The starting design is a nanobody (VHH) modelled against a BON domain-containing protein from Burkholderiaceae.

Target sequence: MFNAFSNDDDVLNIQGDALTVSNGTTRVTLSGTLALTKDQRGLKAALALKQALDSIVSALQAQADLPQRIKDEPDAKPGSVDNPFN

Starting design: EVQLVESGGGVVQPGRSLRLSCAASGFTSVYSSMHWVRQAPGKGLEWIGNISPGGRTDYNPSLKSLVTISRDDSTNTLYLQMNSLRAEDTAIYYCARVGYRYDGGIYRPTPLISWGKGTLVTVSS

Co-folded model of the target and the binder:
């Protein structure tokens, strides 16, 4: 199940690579072109998209102090940075 | 089979710029977090930065102003642009890939890390 804004790593594919939903802790990106045909295949894709959108909306509505817009760049952190591979 | 091959290293004068490449095969790079890591002579590994599947980049704060990571989806290639090179930037530069699995329509990271063989950059006056 897609959990919006919970990580920077998950990529949901809807109907193969027709639409991708790329997770991010501050940004979710939807990219591609999805055609929803009036059949069971289209229903399956629509339900997957609905779950993703419901997750996004729920996360945004639950956020305390939701800003008007996010910062374009993260703040610099002083000091050392742990090596994610050691 | 996952392969990562770095290229673009060599001898360069201080103050110059250099772009390293990491050619990836055996996986689709846009579903992975891809990293650059370097090791200077006699030193441990130093993380440079990464690019996430969604395209977000994060950098080691001490290097952030000097480096840029990008990825070309069509060629499955990761890049590291380095500017204003200094003698302390002499190192072997590695690319690394966090594995993924596909489950229920979602690509998710795994703990498996794949490494390239590295490319040597020497900054010498």
């Amino acid at each position: 199940m897609f959990n919006a804004f919970s990580n920077d790593d998950d990529v949901l594919n809807i109907q193969g690579d027709a639409l991708t939903v790329s997770n991010g802790t501050t940004r979710v990106t939807l990219s591609g072109t999805l055609a929803l045909t009036k059949d069971q295949r289209g229903l399956k894709a629509a339900l997957a998209l609905k779950q993703a959108l419901d997750s996004i909306v729920s996360a945004l509505q639950a956020q305390a102090d939701l800003p008007q817009r996010i910062k374009d760049e993260p703040d610099a952190k002083p000091g050392s940075v742990d090596n994610p591979f050691n | 089979e996952v392969q990562l091959v770095e290229s673009g290293g060599g001898v360069v004068q201080p103050g110059r710029s250099l772009r390293l490449s990491c050619a990836a095969s055996g996986f689709t790079s846009v579903y992975s977090s891809m990293h650059w890591v370097r090791q200077a002579p006699g030193k441990g590994l130093e993380w440079i930065g990464n690019i996430s599947p969604g395209g977000r980049t994060d950098y080691n704060p001490s290097l952030k102003s000097l480096v840029t990571i990008s990825r070309d989806d069509s060629t499955n290639t990761l890049y590291l642009q380095m500017n204003s090179l200094r003698a302390e930037d002499t190192a072997i530069y590695y690319c690394a890939r966090v594995g993924y699995r596909y489950d229920g329509g979602i690509y998710r990271p795994t703990p498996l890390i794949s490494w390239g063989k590295g490319t040597l950059v020497t900054v010498s006056s």

The binder's CDR3 runs along a target strand, pairing backbone to backbone with target V11 and N13. CDR2 and CDR3 meet the target's acidic D8–D10 loop, while binder framework residues V37, W47 and W115 lie against the target's V81–F85 loop. Numbering is sequential along each chain, and edits always refer to the binder. All structures and binding effects here come from computation rather than measurement. Each variant is compared with the template, the best design so far.

Q: What does P109K in CDR3 do?

A: It is predicted to be damaging. Binder P109 rests against target D9, and the lysine variant cannot be placed reliably. Proline's rigidity may matter more here than a charge complementing the acidic loop.

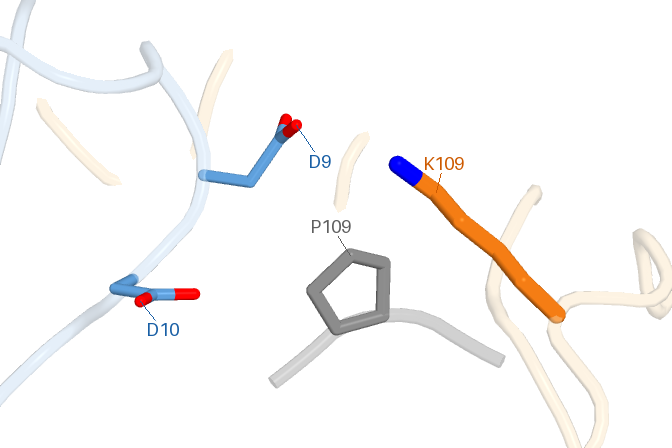
P109K laid onto the template's pose near target D9 and D10, with the old side chain gray, the new one orange and target residues blue. These views use one predicted model apiece and draw its polar contacts as dashes; the text follows the consensus of the predictions, so the two can differ.

Q: How does A96S, at the base of CDR3, fare?

A: It scores below the template. Binder A96 touches target F85. The variant's pose is uncertain, but a polar hydroxyl may suit that aromatic neighbour poorly.

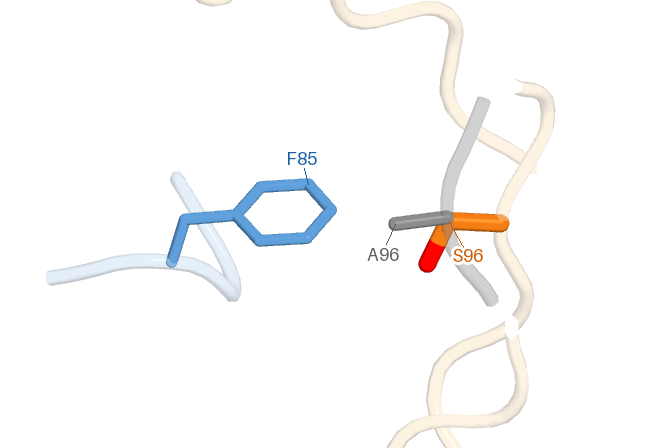
A96S with target F85.

Q: What follows from G105D in CDR3?

A: A predicted loss. Binder G105 makes a backbone hydrogen bond with target N13. No dependable pose emerges with aspartate, which may hinder a backbone shape that glycine adopts easily.

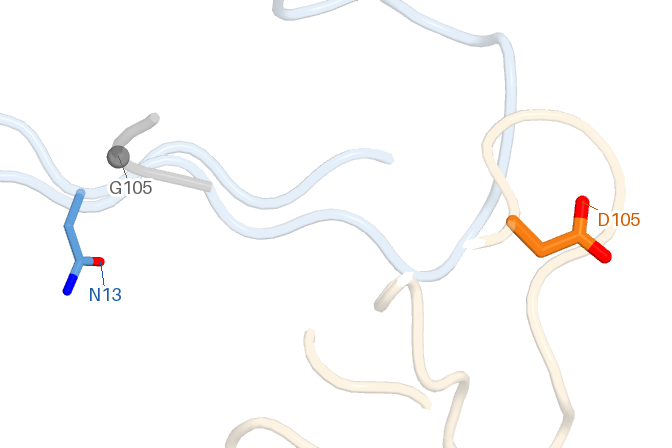
G105D laid onto the template's pose, with target N13.

Q: How does P109R compare?

A: It scores below the template. Proline's contact with target D9 gives way to an uncertain pose. Both basic replacements lose, suggesting that the ring helps shape CDR3.

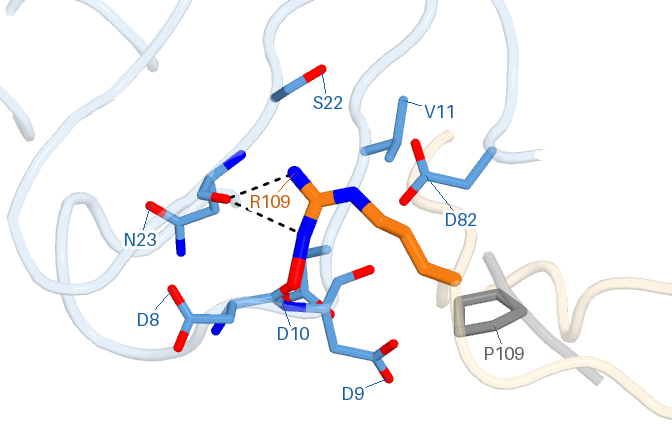
P109R with target D8–V11, S22, N23 and D82.

Q: What does G54N in CDR2 do?

A: It is predicted to be advantageous and joins the template. Glycine only grazes target S22, whereas asparagine lies against target D8 and hydrogen-bonds to it and to the target's N23 backbone. A short amide plausibly suits this polar spot. Binder S52 also gains contact with target D8, while binder P53 leaves target V11.

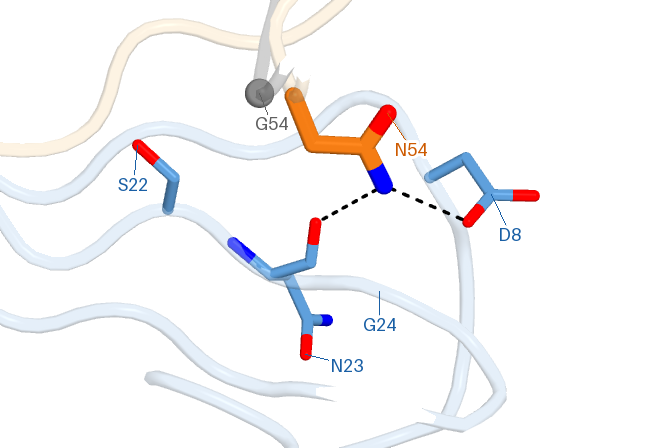
G54N with target D8, S22, N23 and G24.

Q: What about G104V in CDR3?

A: The predicted loss is large. Binder G104 has no steady target contact and the variant has no reliable pose, so contacts do not explain it. A branched side chain may distort the loop leading into the strand pairing.

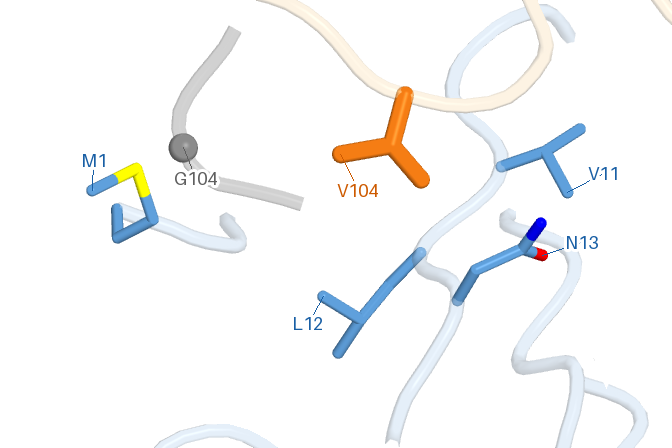
G104V laid onto the template's pose, with target M1 and V11–N13.

Q: How does S52K in CDR2 fare?

A: It scores above the template and is carried forward. Lysine keeps serine's contact with target D8 and adds a salt bridge to target D9. That charge pairing seems to outweigh losing binder W47's contact with target F85 and binder R56's hydrogen bond to target T25.

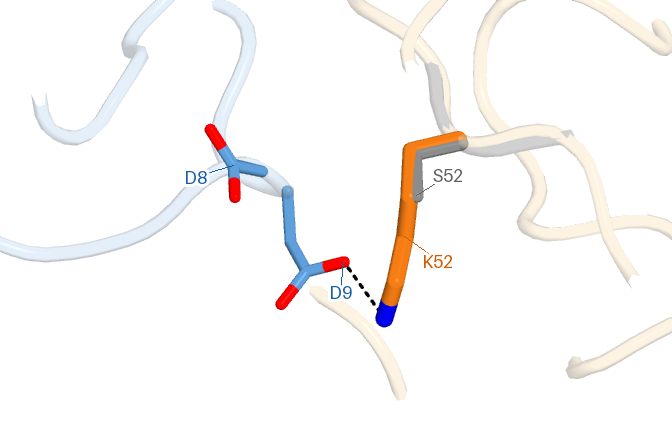
S52K with target D8 and D9, the old binder laid onto the new pose.

Q: What does Y107L in CDR3 do?

A: It is predicted to be severely damaging. Binder Y107 pairs its backbone with target V11 and leans on target N13. The variant cannot be placed with confidence; leucine may be a poor substitute for the flat ring.

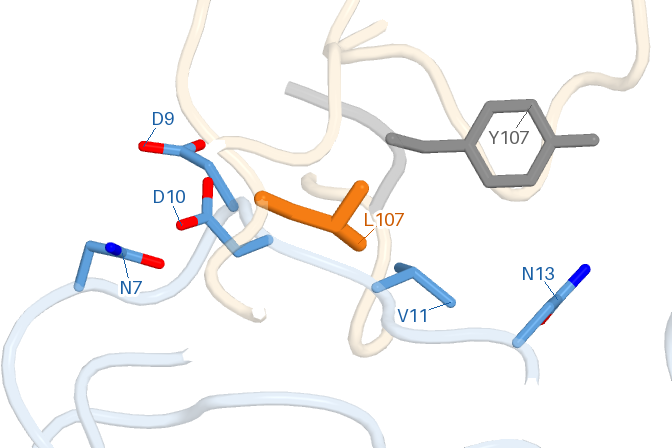
Y107L laid onto the template's pose, with target N7, D9–V11 and N13.

Q: What follows from R108Q in CDR3?

A: A large predicted loss. Binder R108 lies against target D10, forms a salt bridge with it and hydrogen-bonds to the target's M1 backbone. The variant's pose is unresolved, but neutral glutamine cannot supply that bridge, a likely cause.

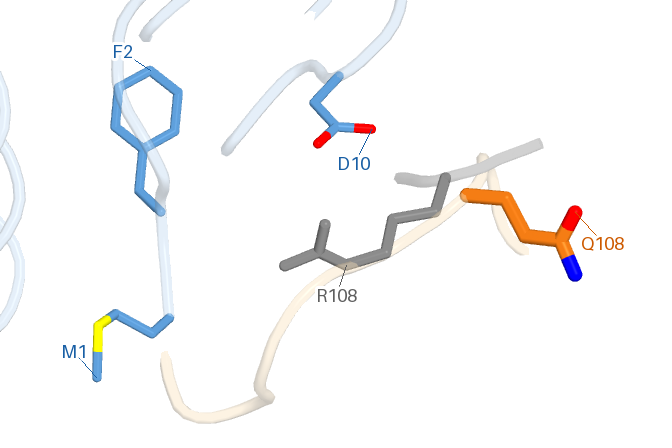
R108Q with target M1, F2 and D10.

Q: How does R56S in CDR2 compare?

A: It scores far below the template. Arginine's salt bridge to target D8 disappears, and serine merely brushes target R27. Binder N54 also shifts its packing from target D8 to target S22. A looser hold on the acidic loop probably explains the result.

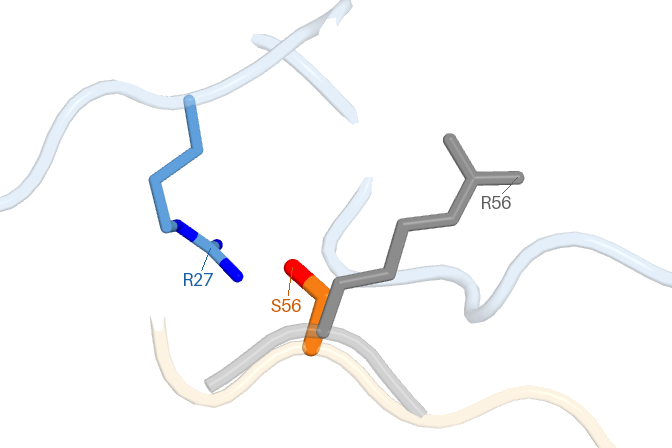
R56S with target R27, the old binder laid onto the new pose.

Q: What about G99N in CDR3?

A: It is predicted to be tolerated, scoring about level, and the template stays. Neither residue makes steady contact with the target, and this position seems not to need glycine's flexibility.

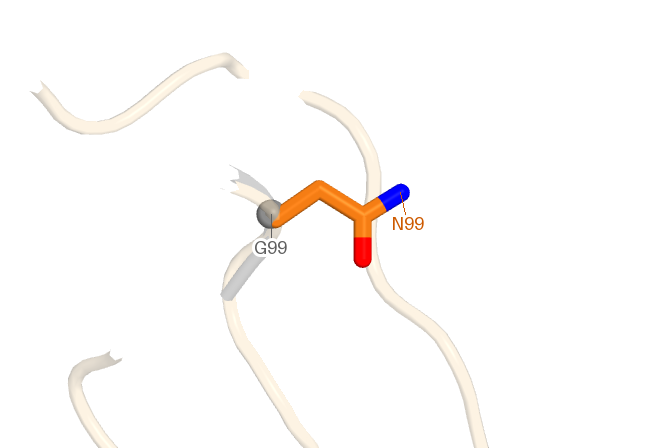
G99N, the old binder laid onto the new pose, with no target residue close enough to draw.

Q: What does D58N in CDR2 do?

A: It brings a predicted gain and enters the template. Aspartate has no steady contact, whereas asparagine settles against target A76 and V81. Binder S33 gains a hydrogen bond to target D9, and binder L45 and W47 gain contact with target F85. Removing a negative charge may ease the approach to this acidic target.

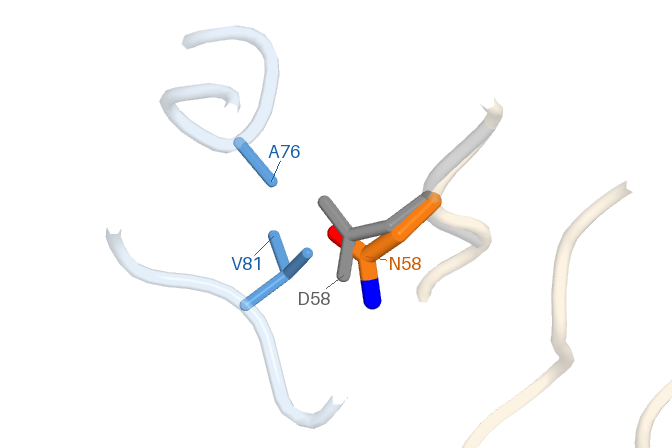
D58N with target A76 and V81, the old binder laid onto the new pose.

Q: How does H35V in CDR1 fare?

A: It scores about level with the template and is not kept. Valine touches target P84 as histidine does, which may be enough. Two hydrogen bonds go at no evident cost: binder S33 to target D9, and binder N50 to the target's D82 backbone.

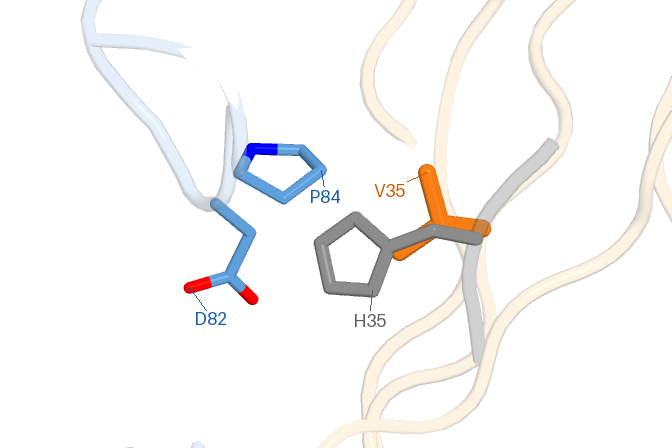
H35V with target D82 and P84.

Q: What does Y107L do now that the template carries D58N?

A: Again the predicted loss is large. Leucine keeps the backbone bond to target V11 and also presses against that residue, while binder N58 loses contact with target V81. These small changes do not readily explain the result; tyrosine may support the loop's own shape.

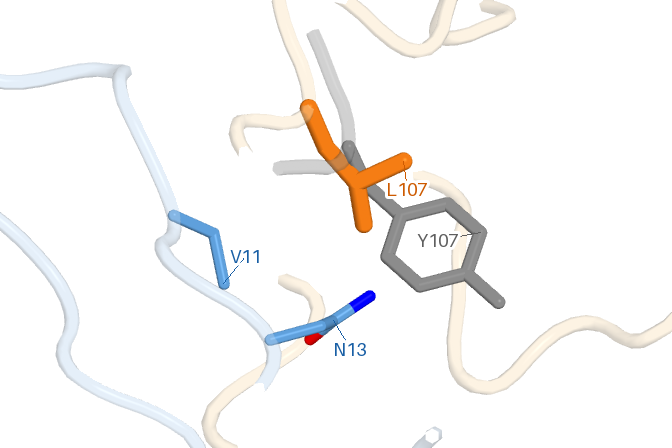
Y107L with target V11 and N13.

Q: How does N54R in CDR2 compare?

A: It scores far below the template. Arginine hydrogen-bonds to target T20, S22 and S31, giving up asparagine's links to target D8 and N23. Binder R56 has no bond to target T25 in this variant, and target F85 exchanges binder L45 for binder H35 and A96. The long side chain apparently overshoots the spot that asparagine fits.

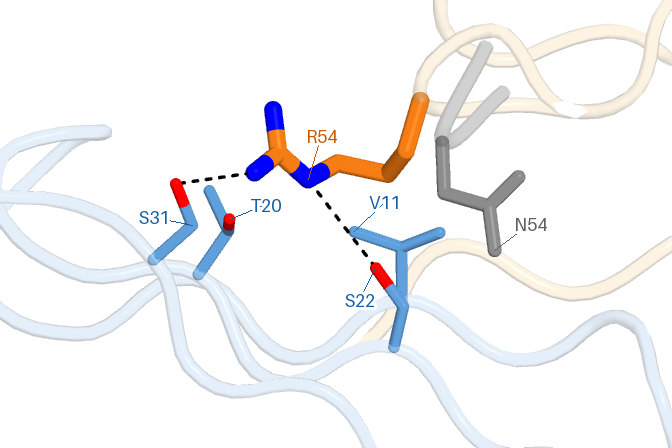
N54R with target V11, T20, S22 and S31, the old binder laid onto the new pose.

Q: What about H35L in CDR1?

A: It is predicted to be tolerated, with no clear change, so the template stays. Leucine preserves the contact with target P84, although binder N50 loses its bond to the target's D82 backbone. As with valine, nonpolar contact with proline seems sufficient.

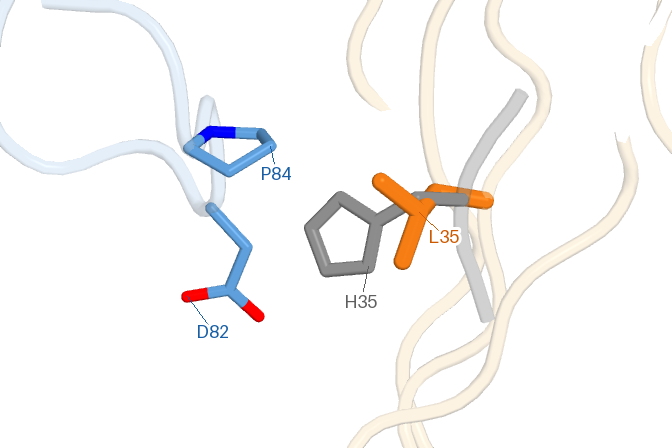
H35L with target D82 and P84.

Q: What follows from N50K in CDR2?

A: A predicted loss. Lysine replaces a hydrogen bond to the target's D82 backbone with packing and a salt bridge to that residue. However, binder K52 switches its bridge from target D9 to target D8, binder S33 loses target D9, and binder L45 loses target F85. The new charge pair may cost more in disturbed neighbours than it adds.

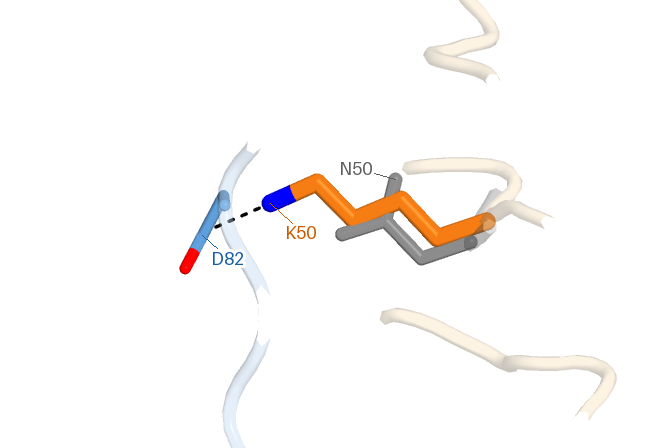
N50K with target D82.

Q: What does R108S in CDR3 do?

A: It is predicted to be severely damaging. No trustworthy pose emerges, and serine lacks the reach and charge with which arginine engages target M1 and D10. Together with R108Q, this suggests that polarity alone is insufficient.

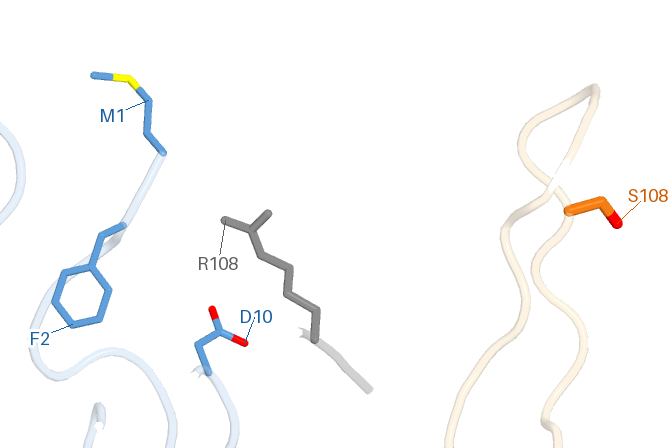
R108S laid onto the template's pose, with target M1, F2 and D10.

The best design overall carries S52K/G54N/D58N, all in CDR2. It scores far above the starting design, and its interface is predicted with moderate confidence.

Final design: EVQLVESGGGVVQPGRSLRLSCAASGFTSVYSSMHWVRQAPGKGLEWIGNIKPNGRTNYNPSLKSLVTISRDDSTNTLYLQMNSLRAEDTAIYYCARVGYRYDGGIYRPTPLISWGKGTLVTVSS

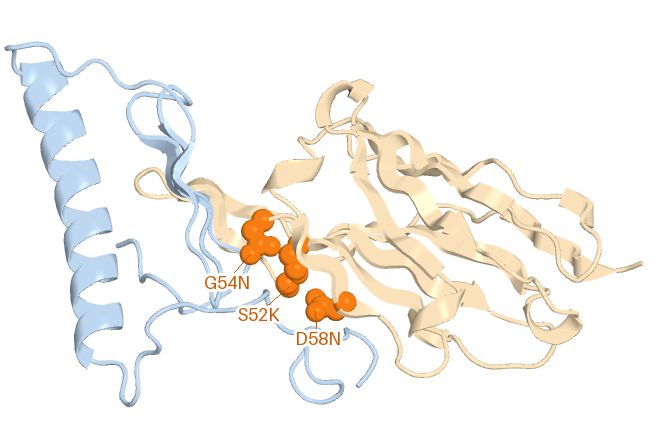
The final complex, with the target pale blue, the binder pale orange and the S52K/G54N/D58N side chains as orange spheres.

The predictions favor a binder that meets the target's D8–D10 loop with well-placed positive side chains, at binder K52, R56 and R108. They favor short, neutral amides at binder position 54, linking target D8 and N23, and at binder position 58, beside target A76 and V81. In CDR3, which pairs with the target strand, they favor keeping binder G104, G105, Y107 and P109. Around target P84 and F85, the modelled interface rests on nonpolar binder residues V37, L45, W47 and W115, and binder position 35 accepts histidine, valine or leucine.

In the binder, the predictions argue against removing the arginines at 56 and 108, replacing the ring at 107 with leucine, enlarging the glycines at 104 and 105, or putting serine at 96. They also disfavor adding positive charge indiscriminately: despite the target's acidity, the basic residues tried at binder positions 50, 54 and 109 all bring predicted losses.